Substitutions in a minibinder against a cupin domain

The target is a cupin type-2 domain-containing protein from an Acidobacteriota bacterium.

Target sequence: MDDWEVTVSYVDYPPGRVGTAHHHPGFVLAYVLEGSVVTKISGQGEEKTYATGQMFYEQPGATHEVSRNASQTQPARLLAMIFAKKGLPLTTQGPARGGV

Starting binder: MSEEEKEKLKEKGRKMMIKDLKKVLKELKRIEKEGLEKSPLGLFVTEKQLKQLIKIVEDMIEILEKIKKGKEPYTYRYPIKNQ

The two are predicted to dock like this:
């Protein structure tokens, strides 16, 4: 039996928000709930914009190199499912905590 | 803020998370129905892993629907087999 956990949290991007580079030992599945975000993940190609209703994936051990709101005027929000082996940190250089 | 108001905020957050997880579930099921290879997700997960993700999200929703007051955080342990 594997000792993996999933943690679900909101990540909020005020208009114009630029996040900091970070990484996850496990992997992440993200769903855009509102607005649009621009992401660049090491080993997964060029910078890409994801809009409301779209999903993206962060490979285990990848660096989230670019993480910003695509808009200077509209907020964005993600639902992040962070999968990690029990006892390991979910995020190094952690993302902003989202949500109500 | 009173303890009663704090509990109402937690319950609102739980209900909101359930609603948003249902949106994720709907999208994962749409991807499965339309073909994983047609989605960007297909570059990173197999069909077997997609089915496992769907089950995990279903289980998380069920767990959240059963939780009453005092339960924190939104952490669900689920065995993930590397195939």
């Amino acid at each position: 039996m594997d000792d993996w956990e999933v943690t679900v949290s909101y990540v909020d991007y005020p208009p114009g928000r630029v996040g900091t580079a970070h990484h996850h030992p496990g992997f992440v599945l993200a769903y855009v709930l509102e607005g649009s975000v621009v992401t660049k993940i090491s080993g997964q190609g060029e910078e890409k914009t994801y809009a409301t209703g779209q999903m993206f994936y962060e490979q285990p051990g990848a660096t989230h190199e670019v993480s910003r709101n695509a808009s200077q005027t509209q907020p964005a929000r993600l639902l992040a499912m962070i999968f990690a082996k029990k006892g390991l940190p979910l995020t190094t250089q952690g993302p902003a905590r989202g949500g109500v | 803020m009173s303890e009663e108001e704090k509990e109402k905020l937690k319950e609102k957050g739980r209900k909101m998370m359930i609603k948003d997880l249902k949106k994720v579930l709907k999208e994962l099921k749409r991807i499965e129905k339309e073909g994983l290879e047609k989605s960007p997700l297909g570059l990173f997960v197999t069909e077997k892993q997609l089915k496992q993700l769907i089950k995990i999200v279903e289980d998380m929703i069920e767990i959240l629907e059963k939780i009453k007051k005092g339960k924190e955080p939104y952490t669900y342990r689920y065995p993930i087999k590397n195939q």

Every structure and outcome here is a computed prediction, and none has been tested in the laboratory.

The binder's Phe44, in helix 2, rests against the target's Gln44 and Tyr57. In which direction does F44Y shift affinity? Upward, by prediction, and this design becomes the current lead. Tyr44 keeps both neighbors and also reaches the target's Gln59, while the binder's Met60 picks up the target's Met81. The added hydroxyl probably suits the polar glutamines while the ring preserves the packing.

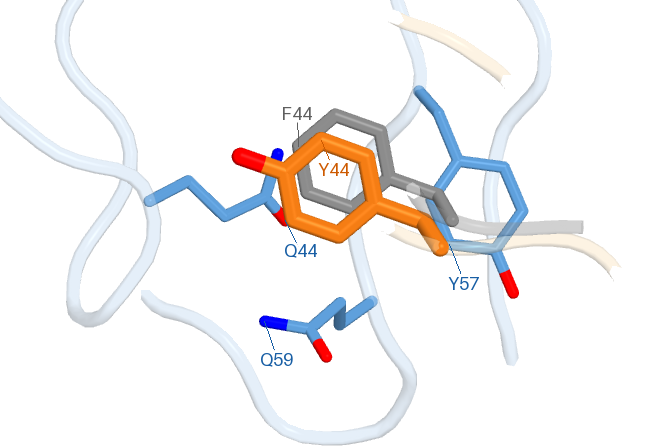
F44Y beside the target's Gln44, Tyr57 and Gln59, with the old side chain gray, the new one orange and target residues blue. Dashes in these pictures mark polar contacts in a single prediction; the description keeps to bonds found in a majority of the models.

The binder's Val24, in helix 1, lies against the target's Tyr31, and its loop residue Tyr74 grazes target residues Val6 to Val8. Would adopting V24L with Y74K improve the current lead? No, it is a large predicted setback. Leu24 additionally reaches the target's Leu79 and Met81, and Lys74 brushes Val8 to Tyr10, but the backbone hydrogen bond from the binder's Tyr76 to the target's Val6 disappears. The larger leucine may disturb the fit, though the substitutions cannot be separated.

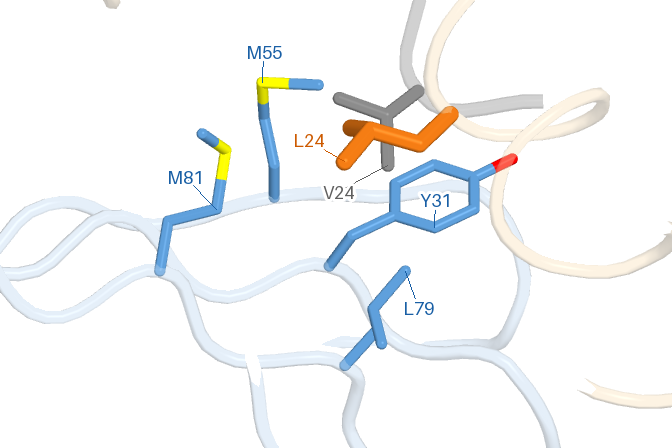
V24L among the target's Tyr31, Met55, Leu79 and Met81.

Besides Val24 on the target's Tyr31, the binder has Leu41 on the target's Tyr57 and Thr75 just skimming Glu5 to Thr7. Would you expect V24K, L41I and T75S together to loosen its hold? Yes, the predicted hold is far looser, and no reliable bound arrangement emerges. Burying a charged lysine in hydrophobic surroundings is a plausible cause, but the other substitutions may contribute.

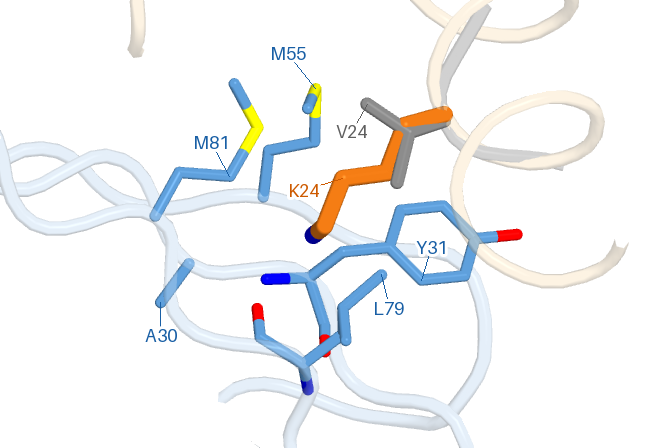
V24K, overlaid on the earlier pose, near the target's Tyr31, Met55, Leu79 and Met81.

The binder's strand residue Arg77 touches the target's Glu5 and Lys86, placing two positive charges close together. Does R77K improve complementarity? No, predicted binding is essentially unchanged, so arginine stays. Lys77 keeps Glu5 and no longer meets Lys86, which suggests that the like-charge contact costs little.

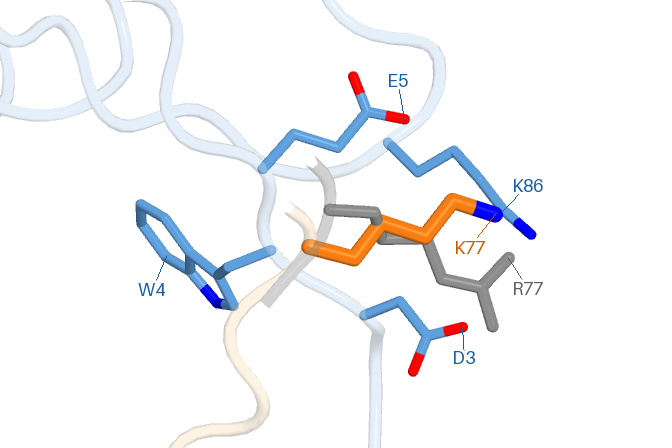
R77K near the target's Asp3, Trp4, Glu5 and Lys86.

Pro79, on the same binder strand, only grazes the target's Trp4. Does the P79I design hold on as well as the current lead? Yes, about as well in the model, and proline is kept. Ile79 brushes the target's Asp3 and Trp4, apparently too lightly to matter. Contacts gained elsewhere, from the binder's Met17 to the target's Leu79 and from Tyr78 to Val6, bring no evident benefit.

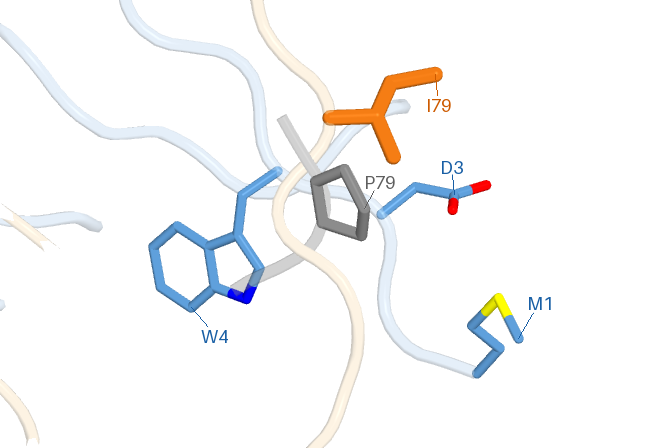
P79I beside the target's Met1, Asp3 and Trp4.

In binder helix 1, Met17 covers the target's Val8 and Tyr10, and Leu21 meets its Leu79. The binder's Tyr44 sits against Gln44, Tyr57 and Gln59. How would a design carrying M17D, L21F and Y44F fare? Likely far worse than the current lead, with no dependable placement on the target. The starting binder docks with Phe44, so suspicion falls mainly on a charge at position 17 or a bulky ring at 21, both facing hydrophobic surface.

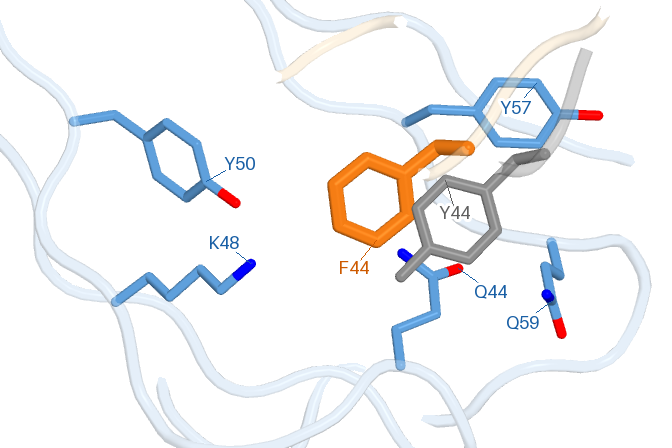
Y44F with the target's Gln44, Tyr57 and Gln59.

The binder's Asp20, in helix 1, hydrogen-bonds to the target's Tyr10 and lies against Tyr10 and Leu33, while Val24 meets Tyr31 a turn later. Which way do D20T and V24I move affinity? Sharply downward, by prediction, leaving the complex without a trustworthy structure. Threonine may be unable to reproduce the aspartate's hydrogen bond, and isoleucine may crowd its site; either could be responsible.

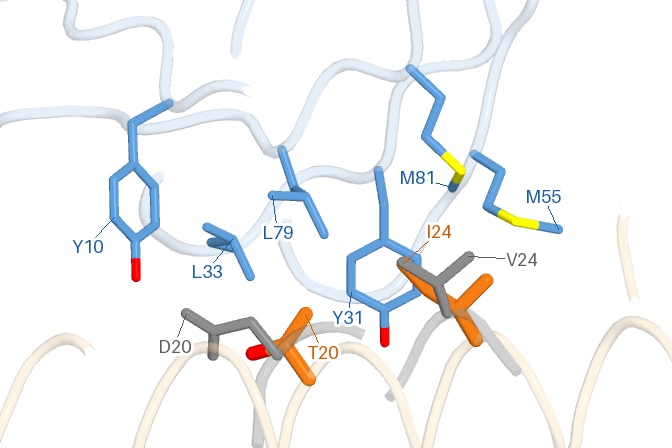
D20T and V24I near the target's Tyr10, Tyr31, Leu33 and Met81.

The binder's Tyr44 spans the target's Gln44, Tyr57 and Gln59. Would switching to Y44M be an improvement? No, the model shows a setback. Met44 retains only Tyr57. A flexible chain with neither ring nor hydroxyl seems less able to cover this partly polar patch.

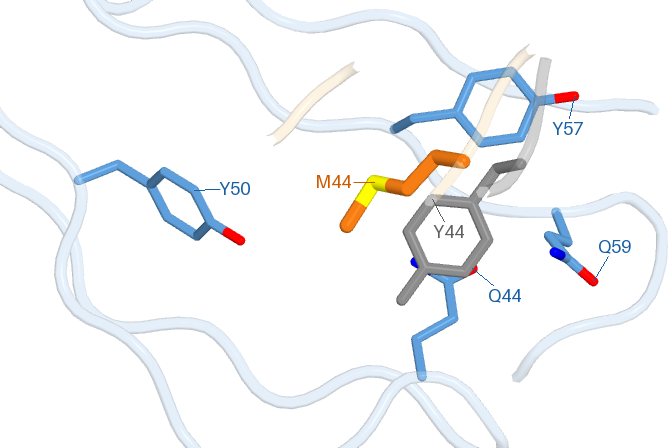
Y44M beside the target's Gln44, Tyr50, Tyr57 and Gln59.

The binder's Tyr74 makes only glancing contact with the target's Val6 to Val8. Would Y74N loosen the hold? No, the predicted hold is about the same, and tyrosine remains. Asn74 skims the target's Val8 to Tyr10, and the binder's Arg77 leaves the target's Glu5. The ring appears dispensable, which tentatively points to V24L as the trouble in the earlier pairing with Y74K.

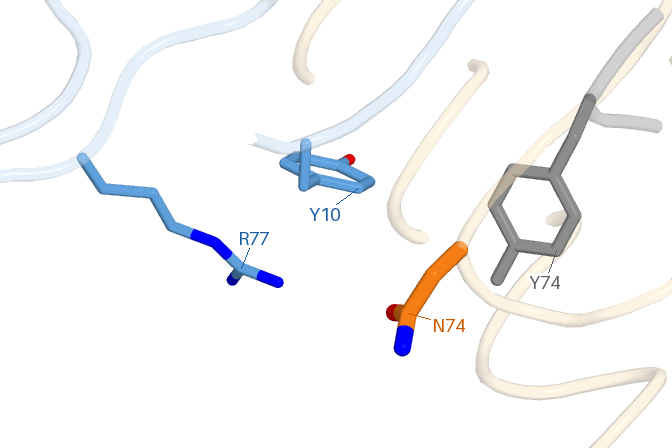
Y74N, with the old binder overlaid on the new pose, and the target's Tyr10 and Arg77.

Glu27, in binder helix 1, rests on the target's Tyr31 and Met55, whereas Leu43 in helix 2 and Lys66 in helix 3 have no consistent target partner. Do E27L, L43E and K66E together improve complementarity? No, predicted binding worsens. Leu27 keeps the same neighbors, and neither new glutamate engages the target. Elsewhere the binder's Met60 loses the target's Met81, and its Tyr78 loses a backbone hydrogen bond to the target's Trp4. An indirect effect on the binder's shape or charge is possible.

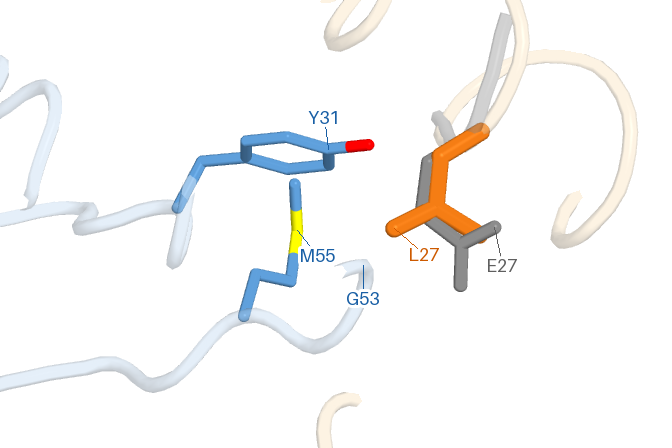
E27L beside the target's Tyr31, Gly53 and Met55.

The binder's Asp20 bonds to the target's Tyr10 and adjoins Leu33. With D20I alone, does the binder hold on as well as before? No, it is predicted to hold far less well, and it finds no convincing docked position. This substitution isolates position 20. Isoleucine could pack here but cannot make the side-chain hydrogen bond, so that bond is probably an anchor, and its loss could also explain the design containing D20T.

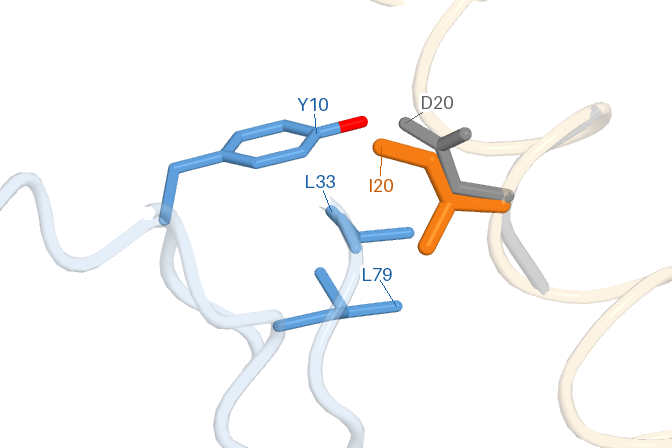
D20I, overlaid on the earlier pose, near the target's Tyr10, Leu33 and Leu79.

Pro40, in binder helix 2, has no lasting target contact, and the nearby loop residue Val45 touches the target's Tyr57. How would a binder with P40E and V45I compare? Likely better, and it becomes the current lead with both substitutions. Glu40 forms a salt bridge with the target's Lys48, and it both hydrogen-bonds to Tyr50 and lies against it. Ile45 stays on Tyr57. The new polar contacts offer a natural explanation, though the larger isoleucine may share the credit.

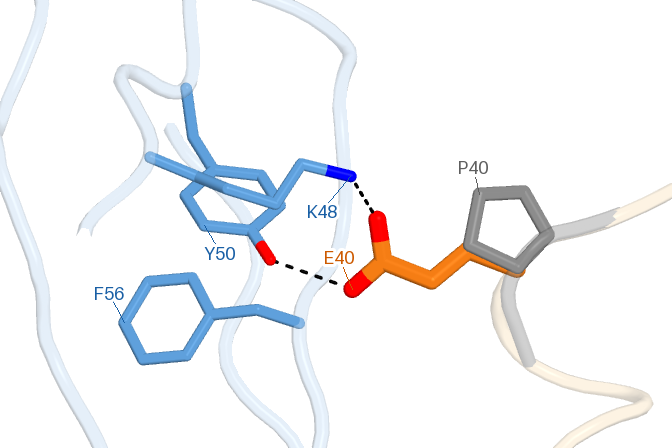
P40E with the target's Lys48, Tyr50 and Phe56.

In this lead, Val24 meets the target's Tyr31, Tyr44 meets its Gln44, Tyr57 and Gln59, and Thr75 rests on its Glu5. Where do V24I, Y44Q and T75A take affinity? Steeply downward, according to the model. Ile24 extends to the target's Leu79 and Met81, Gln44 of the binder keeps the tyrosine's neighbors and hydrogen-bonds to Gln59, and Ala75 only brushes Thr7 and Val8. These contacts do not account for so large a drop. Crowding at position 24 and the missing ring at 44 are both candidates.

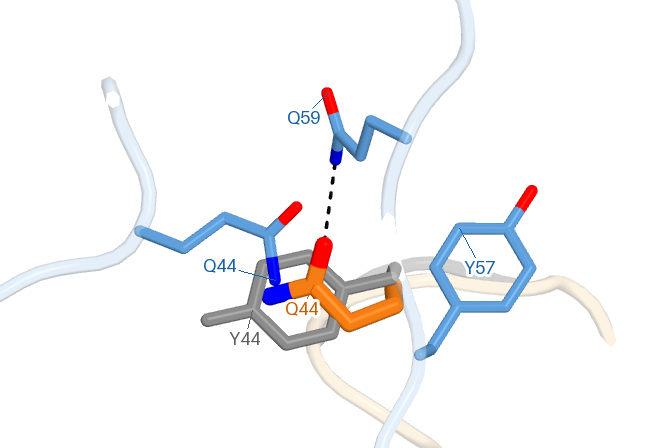
Y44Q beside the target's Gln44, Tyr57 and Gln59.

The binder's Asp20 engages the target's Tyr10 and Leu33, Tyr74 grazes Val6 to Val8, and Thr75 touches Glu5. Would a design with D20F, Y74L and T75N improve on the current lead? No, it is a severe predicted setback, and the model cannot settle on a binding mode. Phenylalanine removes the hydrogen bond to Tyr10 and adds bulk. That fits the other replacements of Asp20, although the loop substitutions are not cleared.

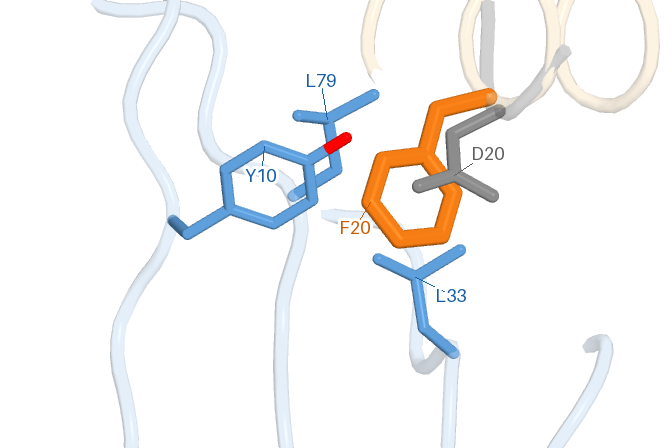
D20F, overlaid on the earlier pose, near the target's Tyr10, Leu33 and Leu79.

The binder's Glu27 still lies on the target's Tyr31 and Met55. Would E27L by itself loosen the hold? No, the computed hold is about unchanged, and glutamate stays. Leu27 touches the same residues, so packing seems to matter more than charge here. The earlier decline therefore more likely involves L43E or K66E, though that design came from a different lead.

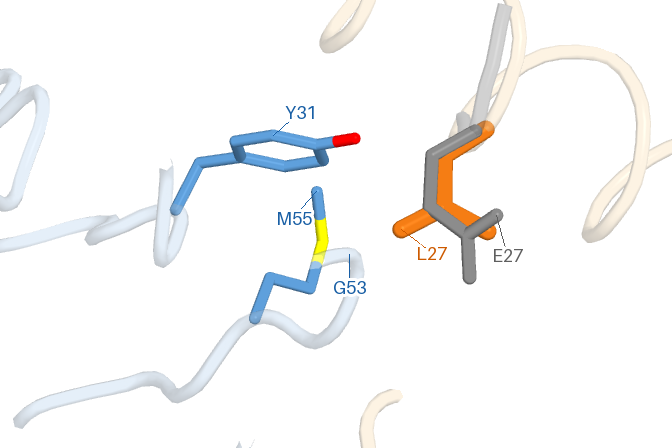
E27L near the target's Tyr31, Gly53 and Met55.

Near the binder's C terminus, Pro79 grazes the target's Asp2, and Ile80 sits on its Trp4 and Phe27. Do P79L and I80T improve complementarity? No, predicted binding is about the same, and neither is kept. Neither new residue maintains a target contact. Losing the isoleucine's packing has no clear cost, suggesting that this tail contributes little in the current lead.

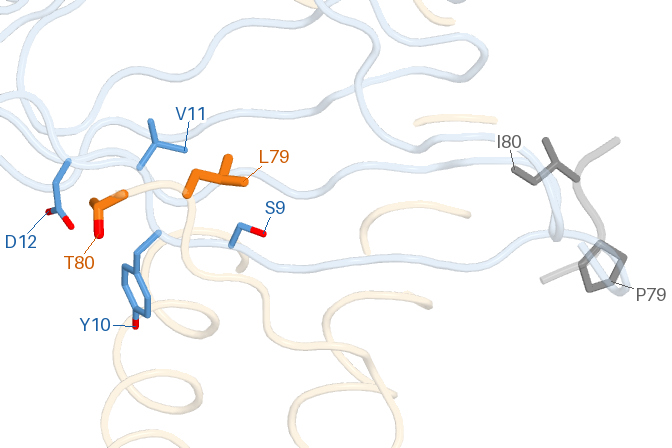
P79L and I80T, with the old binder overlaid on the new pose, and target residues Ser9 to Asp12.

The binder's Gly13, in helix 1, and Gly70, in a loop, make no regular target contact, while Tyr76 packs against the target's Val6 and shares a backbone hydrogen bond with it. With G13Y, G70R and Y76F, does the binder hold on as well? Yes, and even better by prediction, so all three enter the current lead. Tyr13 lies on the target's Tyr10, and Arg70 stays unengaged. The binder's strand slides by two residues, pairing Phe76 with the target's Val8, Tyr78 with Val6 and Ile80 with Trp4. The binder's Val24 gains the target's Met81 as Val57 loses it. The added aromatic contact or the new strand register could explain the gain, but no substitution is tested alone.

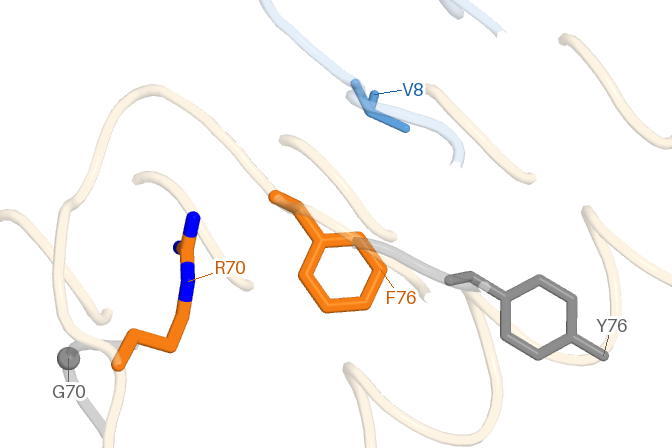
Y76F and G70R, with the old binder overlaid on the new pose, and the target's Val8.

This design is the best overall. It carries G13Y, P40E, F44Y, V45I, G70R and Y76F, has a confidently modelled interface, and is predicted to bind far better than the starting binder.

Final binder: MSEEEKEKLKEKYRKMMIKDLKKVLKELKRIEKEGLEKSELGLYITEKQLKQLIKIVEDMIEILEKIKKRKEPYTFRYPIKNQ

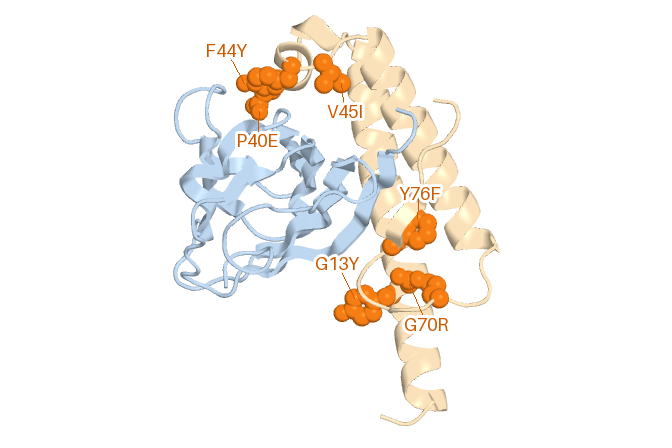
The final complex, with the target pale blue, the binder pale orange and side chains that differ from the start as orange spheres.

The predictions favor a binder whose first helix surrounds the target's Tyr10 with Tyr13, Met16, Met17 and, above all, a hydrogen-bonding Asp20. They favor small, hydrophobic Val24 against the target's Tyr31 and Met81, while position 27 accepts glutamate or leucine. Around helix 2, tyrosine is the preferred residue tried at 44, facing the target's Tyr57 and neighboring glutamines, accompanied by Ile45 and an acidic Glu40 that reaches the target's Lys48 and Tyr50. The binder's Leu53, Ile56 and Met60, never varied, supply hydrophobic contact with the target's Phe83, Val6 and Val8. Binder positions 76, 78 and 80 pair through their backbone with a target strand, whereas the tested side chains at 74, 77 and 79 make little difference singly.

The predictions argue against replacing Asp20 or giving up the ring at 44. They also discourage larger or charged residues at 24, aspartate at 17 with phenylalanine at 21, and glutamates at 43 and 66, although that evidence comes only from combined substitutions.